# Reading an antibody interface on dephospho-CoA kinase

The target is dephospho-CoA kinase from Bacillota, the enzyme that performs the last step of coenzyme A biosynthesis. The site spans several helices and nearby loops, where lysines and glutamates mix with a few hydrophobic side chains.

Target sequence: MANNVKVILIGGSPMIGKTTLATELALKYRYNCISTDDIGEIVQTIIDINPMKDFDYREYYIKNSVEKLIKETLKYHKEIWKPIKHLIEIHSEWSNPIIIEGWALYPKLLRNIDKSNIKCLWLIAGENVLEKRILDKKEFYKGASNKEKMISNYLKRSKWHNKKIYDEVVELDDDYIMIDKDLTKEELVDKAMQLLSGNSE

The binder is an antibody Fv. Starting sequence: VH: QVQLVQSGAEVKKPGSSVKVSCKASGGSLSDLAVSWVRQAPGQGLEWMGGILVLIDETNYAQKFQGRVTITADESSAYMELSSLRSEDTAVYYCATSLDEDFDDVLAYWGQGTLVTVSS VL: DIQMTQSPSTLSASVGDRVTITCRASQNVYKFLAWYQQKPGKAPNLLIYKASTLHTGVPSRFSGSGSGTEFTLTISSLQPDDLATYYCQQGYRDFTFGQGTKVEVK

Predicted complex (target, then binder):
Amino acid sequence: MANNVKVILIGGSPMIGKTTLATELALKYRYNCISTDDIGEIVQTIIDINPMKDFDYREYYIKNSVEKLIKETLKYHKEIWKPIKHLIEIHSEWSNPIIIEGWALYPKLLRNIDKSNIKCLWLIAGENVLEKRILDKKEFYKGASNKEKMISNYLKRSKWHNKKIYDEVVELDDDYIMIDKDLTKEELVDKAMQLLSGNSE
Amino acid sequence: QVQLVQSGAEVKKPGSSVKVSCKASGGSLSDLAVSWVRQAPGQGLEWMGGILVLIDETNYAQKFQGRVTITADESSAYMELSSLRSEDTAVYYCATSLDEDFDDVLAYWGQGTLVTVSS
Amino acid sequence: DIQMTQSPSTLSASVGDRVTITCRASQNVYKFLAWYQQKPGKAPNLLIYKASTLHTGVPSRFSGSGSGTEFTLTISSLQPDDLATYYCQQGYRDFTFGQGTKVEVK
């Protein structure tokens, strides 16, 4: 990897393998590592931004339309963008190297950031892989009053998010990894390291 | 669909400040970006700055850095320009983004506010 | 700052003519390019965004093309109502307008 990289950003939809990749790269490069989920949890202690604040999370997915889930996801990601951007800038300028991973990272949000020592990786799910992984997360749905509805709504919002990231990646000519079959941890890391070593702009 | 109505024309002396308002109706500004664009007589369009309303994040054109302040809430946006000079005489427009997405486009425009700076 | 240069500055054409206005960016703006029409005494109106997407209600005689650093607005058959000044605007980093193209109908 280039000697001056200070920030690695790993985006993509939930359950696609961002956390696994981020953890492995942090070990290899000796970087700090944080999730945008953790940033969101911290911000929620200061301001009221949680769309599920009055819900069991399973009822949130069951009782709301997909259109509302999408709108609230975008609003939430905008609300935590300023803290995320600040963290990127601090580590880009003077703090220790860091990996930041999460579904709150969007290619279009990064347009106005100086990327001279930042590298971005985007994980994009193939159609069947996203669906399989969502269906296989049985513990996430345990105890739901309507598992079929929860799964259906969560899948539809996830497909929307995956497509939004892909469309923005294409529009901005960003690098990405297509996850169209299950990869071993090692295979995913190898693909990521190939992209990080040669071609970032 | 959001509609933008701006405050009325103003006449100001050199060295003073002006604050132009932009009121939204038929919708909320909360999920939108609002920009301010000016146009001097016989001249082209000049972006001054903008705000992501939800998070109160501002960005100013370098030319206006230090003289312009943009604020907003869910129903209104404001632009204040200080230390006015005669060359600040212009029509000032507010405009919003198309939707809640991240695109930088100026879809819906206010009617404009003439600010005249003269002694 | 990303500079946007339009050409021509002024254009005279007859009703029915095909009119082409070009916009050149000083650096890659991908497809973050919008076109606006402004009639005298009025606010600008959005015509095209994302280089080629027609805004709702805009007549189909307007079209946009290009990516990167070079963009074109085309009016396939000029109408009297198209008397206006046209501006391009990049939206990749902040907003920068071209200097405008005044279209006059002969």

Binder residues carry H: or L: for the heavy or light chain, and target residues have no prefix. Numbering is sequential along each chain. Every structure and outcome here is a computed prediction, not a measurement.

In the starting model, H:Leu54 and H:Ile55 of CDR-H2 rest against the helix bearing Glu79. CDR-H3 sets H:Phe102 against Tyr106, Lys108 and Leu109, with aspartates around it forming salt bridges. Light-chain aromatics cover Arg111 and Leu172. Each mutant is built on, and compared with, the current lead.

## H:I55R + L:D94W

If H:I55R + L:D94W is made, predicted binding is better. H:Ile55 touched Glu79, whereas the longer arginine lies along Lys78, Trp81 and Leu109. In CDR-L3, tryptophan packs against Asn112, which the aspartate only grazed. H:Asp56 also gains a salt bridge to Lys82. Broader packing plausibly explains the gain, though either substitution could be responsible. Both carry forward.

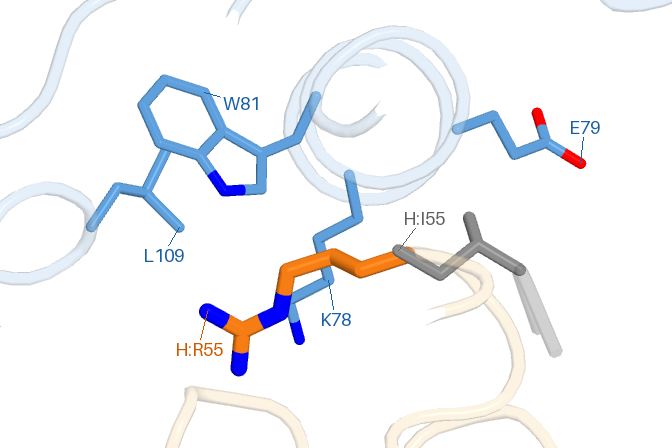
H:I55R beside Lys78, Glu79, Trp81 and Leu109, with the old side chain gray, the new one orange and target residues blue. The close-ups each come from a single predicted structure, whose polar contacts are dashed; some don't hold up in repeat predictions, and the text doesn't count them.

## H:E57D + L:Y92I

The H:E57D + L:Y92I pair enhances predicted affinity. The shorter H:Asp57 keeps the salt bridge to Lys85, packs against that lysine and Trp81, and hydrogen-bonds to Trp81. L:Ile92 keeps Arg111 but gives up Leu172. Elsewhere, H:Asp31 pairs with Lys78. The snugger aspartate is the likelier contributor, although it is not tested alone. This mutant becomes the current lead.

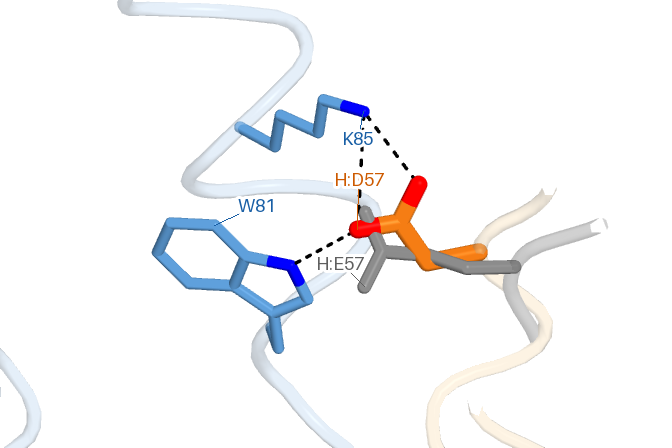
H:E57D with Trp81 and Lys85.

## H:D31Y + H:E100Q

Following H:D31Y + H:E100Q, the binder is expected to bind much less tightly. In the lead, H:Asp31 of CDR-H1 pairs with Lys78, while H:Glu100 has no consistent partner. Removing two negative charges facing a lysine-rich surface may be costly, but the mutant yields no reliable structure to check. The lead stands.

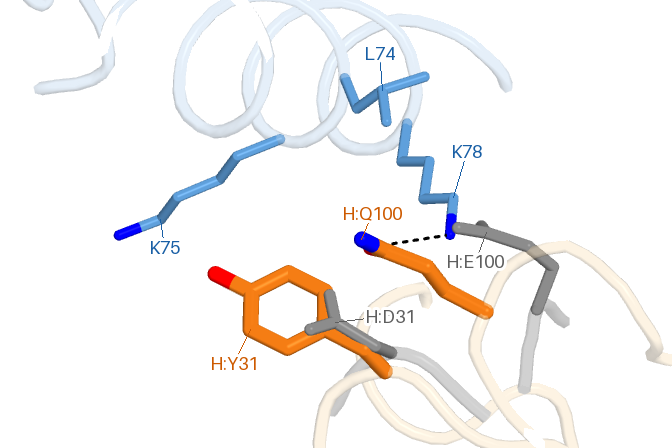
H:D31Y + H:E100Q with Leu74, Lys75 and Lys78.

## H:D56L + L:R93W

With H:D56L + L:R93W, modelled binding is far poorer. Leucine cannot form the salt bridge of H:Asp56 and hardly reaches Lys82. L:Trp93 packs on Arg111, Asn112 and Ile113, more than the arginine did, but H:Arg55 slips off Lys78 and Trp81. Extra light-chain packing apparently fails to offset the disturbed CDR-H2. Neither substitution is kept.

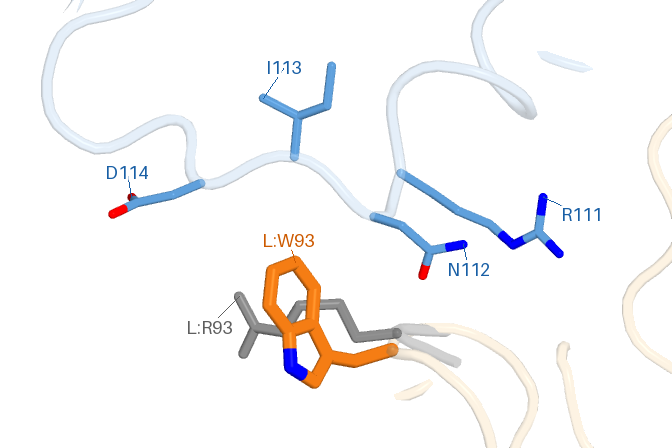
L:R93W with Arg111, Asn112, Ile113 and Asp114.

## H:R55F + L:F32S

The H:R55F + L:F32S pair sharply reduces predicted affinity and is dropped. The model cannot place this mutant with confidence. Phenylalanine lacks the charge and flexible reach of H:Arg55, and serine is probably too small to replace L:Phe32 against Lys108, Glu171 and Leu172. Either loss could matter.

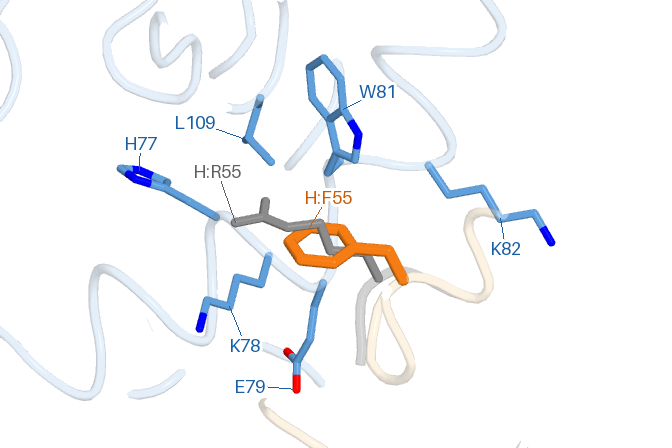
H:R55F with His77, Lys78, Glu79, Trp81, Lys82 and Leu109.

## H:T58Y + L:R93S

After H:T58Y + L:R93S, the binder is predicted to hold the target far more weakly. Both original residues made only glancing contacts. H:Tyr58 finds no stable partner, and L:Ser93 just brushes Asn112. H:Asp56 and H:Asp57 lose packing, however, which suggests that a bulky neighbor unsettles CDR-H2. The lead is unchanged.

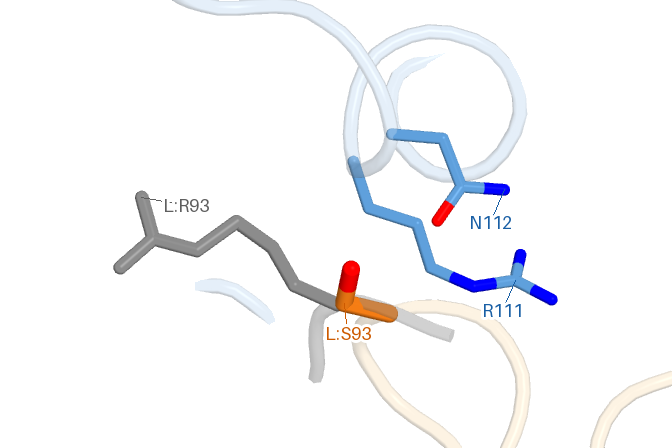
L:R93S with Arg111 and Asn112.

## H:F102D + L:G91S

If H:F102D + L:G91S is made, binding is expected to be much poorer. H:Phe102 packed on Lys108 and Leu109 and made a backbone hydrogen bond with Arg111, whereas aspartate only skims Lys78 and Arg111. L:Ser91 gains a backbone hydrogen bond to Arg111. Despite the positive charges nearby, this spot seems to favor a hydrophobic ring. The mutant is discarded.

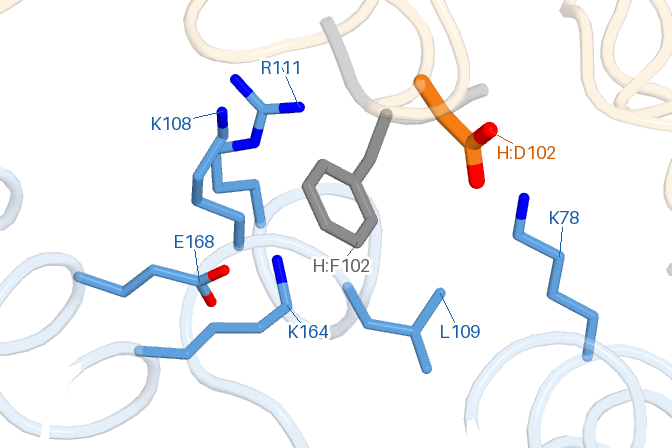
H:F102D with Lys78, Lys108, Leu109, Arg111, Lys164 and Glu168.

## H:R55K + H:T58S

The H:R55K + H:T58S pair greatly lowers computed affinity, so the lead stays. Both substitutions are conservative, and H:Thr58 scarcely touched Lys85, yet no dependable binding mode emerges. Lysine keeps the charge but lacks arginine's flat guanidinium group, which may suit the surface at Trp81. Losing threonine's methyl group could also affect the loop.

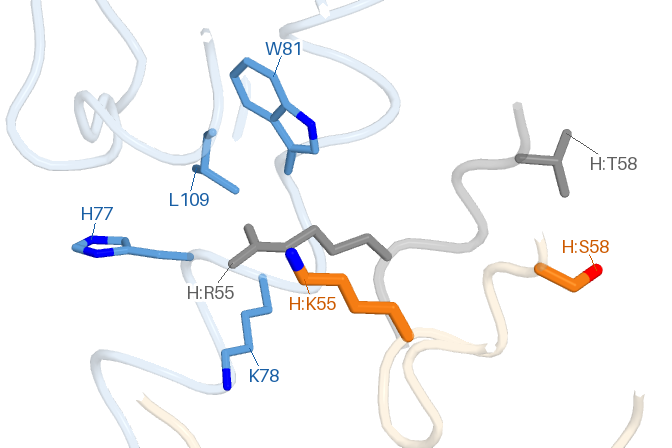
H:R55K + H:T58S with His77, Lys78, Trp81 and Leu109.

## H:D104T + L:F32I

Following H:D104T + L:F32I, the binder is modelled as binding far less tightly. H:Thr104 packs on Lys108 and Arg111, where the aspartate only grazed Arg111. But L:Ile32 retains just Leu172, losing the ring's contacts with Lys108 and Glu171, and several heavy-chain contacts rearrange. A branched side chain may cover this patch less well than a flat one. Neither substitution survives.

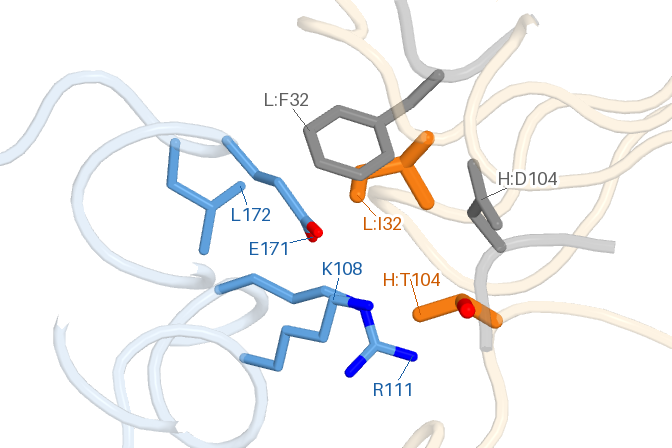
H:D104T + L:F32I with Lys108, Arg111, Glu171 and Leu172.

## H:D57Y + L:I92S

With H:D57Y + L:I92S, predicted binding is much poorer, and the lead is retained. Tyrosine removes the carboxylate that paired with Lys85 beside Trp81, while serine shrinks the side chain resting on Arg111. The modelled complex is too uncertain to show which matters more.

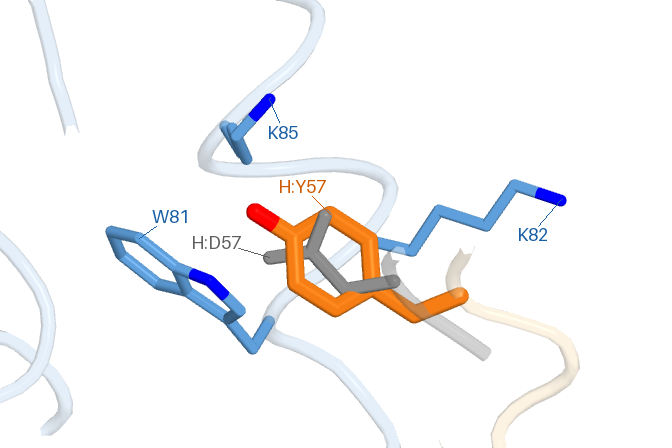
H:D57Y with Trp81, Lys82 and Lys85.

## H:S97G + H:F102D

The H:S97G + H:F102D pair strongly reduces predicted affinity and is set aside. No trustworthy pose is found. H:Ser97 had no steady contact, though glycine could loosen CDR-H3. H:F102D has now fared badly with two different partners, strengthening the inference that its ring is needed against Lys108 and Leu109.

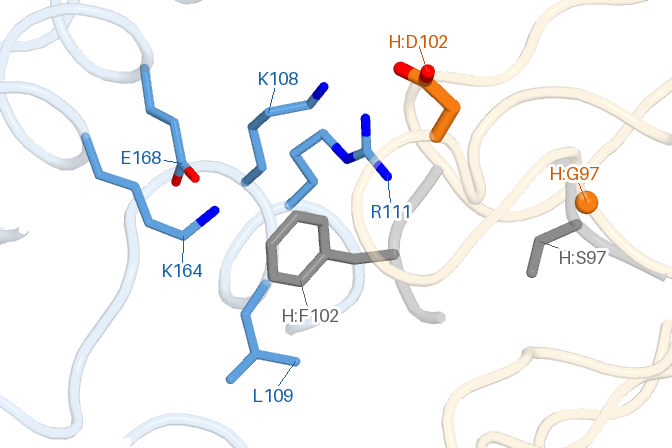
H:S97G + H:F102D laid onto the lead's pose, with Lys108, Leu109, Arg111, Lys164 and Glu168.

## L:I92F + L:W94G

After L:I92F + L:W94G, the binder is expected to bind much more weakly. L:Phe92 adds packing on Leu172 and a backbone hydrogen bond to Arg111. Glycine, however, gives up the packing and backbone hydrogen bond that L:Trp94 made with Asn112, and H:Arg55 again leaves Lys78 and Trp81. The missing tryptophan is the likelier cause. The lead remains.

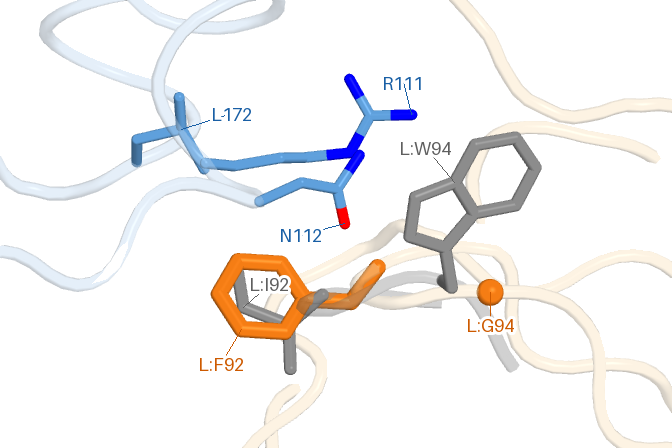
L:I92F + L:W94G with Arg111, Asn112 and Leu172.

## H:R55I + L:Y30K

If H:R55I + L:Y30K is made, predicted binding is far poorer, with no confident placement on the target. Restoring isoleucine removes the arginine that reached Trp81 and Leu109, and lysine replaces the CDR-L1 ring lying on Leu172 and Asp173. The starting design docked with H:Ile55, so the charge beside Leu172 may share the blame. Neither is kept.

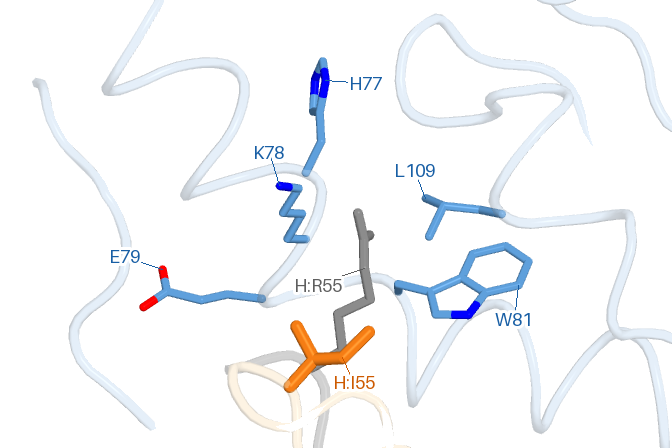
H:R55I with His77, Lys78, Glu79, Trp81 and Leu109.

## L:Y30I + L:I92Y

The L:Y30I + L:I92Y pair enhances predicted affinity. L:Ile30 loses Asp173 but stays on Leu172. The restored L:Tyr92 trades packing on Arg111 for a backbone hydrogen bond to it, and regains Leu172. Together they may enclose that leucine better. Swaps in both directions at position 92 have accompanied gains, so tyrosine alone cannot be credited. Both substitutions are kept.

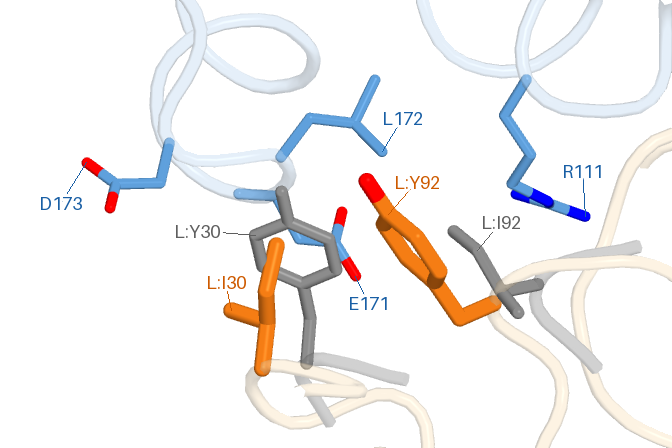
L:Y30I + L:I92Y with Arg111, Glu171, Leu172 and Asp173.

## The resulting design

That mutant is the best overall, with a confidently modelled interface and far better predicted binding than the start. Its net substitutions are H:I55R, H:E57D, L:Y30I and L:D94W.

Final sequence: VH: QVQLVQSGAEVKKPGSSVKVSCKASGGSLSDLAVSWVRQAPGQGLEWMGGILVLRDDTNYAQKFQGRVTITADESSAYMELSSLRSEDTAVYYCATSLDEDFDDVLAYWGQGTLVTVSS VL: DIQMTQSPSTLSASVGDRVTITCRASQNVIKFLAWYQQKPGKAPNLLIYKASTLHTGVPSRFSGSGSGTEFTLTISSLQPDDLATYYCQQGYRWFTFGQGTKVEVK

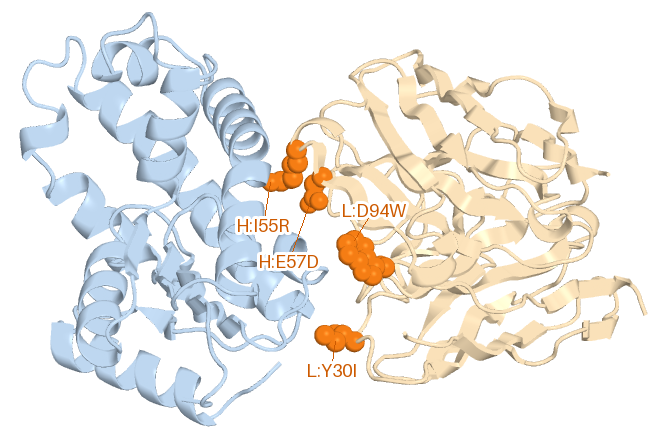
The final complex, with the target pale blue, the binder pale orange and side chains that differ from the start as orange spheres.

## What this target wants

Because substitutions came in pairs, these preferences are inferences. Along the lysine-rich helix, the predictions favor aspartates at H:31, H:56 and H:57, facing Lys78, Lys82 and Lys85. They also favor arginine at H:55, lying across Trp81 and Leu109.

Elsewhere they favor hydrophobic coverage: phenylalanine at H:102 against Lys108 and Leu109, phenylalanine at L:32 across Lys108, Glu171 and Leu172, and tryptophan at L:94 on Asn112. Around Leu172, isoleucine at L:30 with tyrosine at L:92 fares best.

The predictions argue against neutralizing those aspartates, replacing H:Arg55 even with lysine, putting charge at H:102, or shrinking L:Phe32 and L:Trp94. New local contacts are unlikely to help when they come at the cost of the CDR-H2 fit.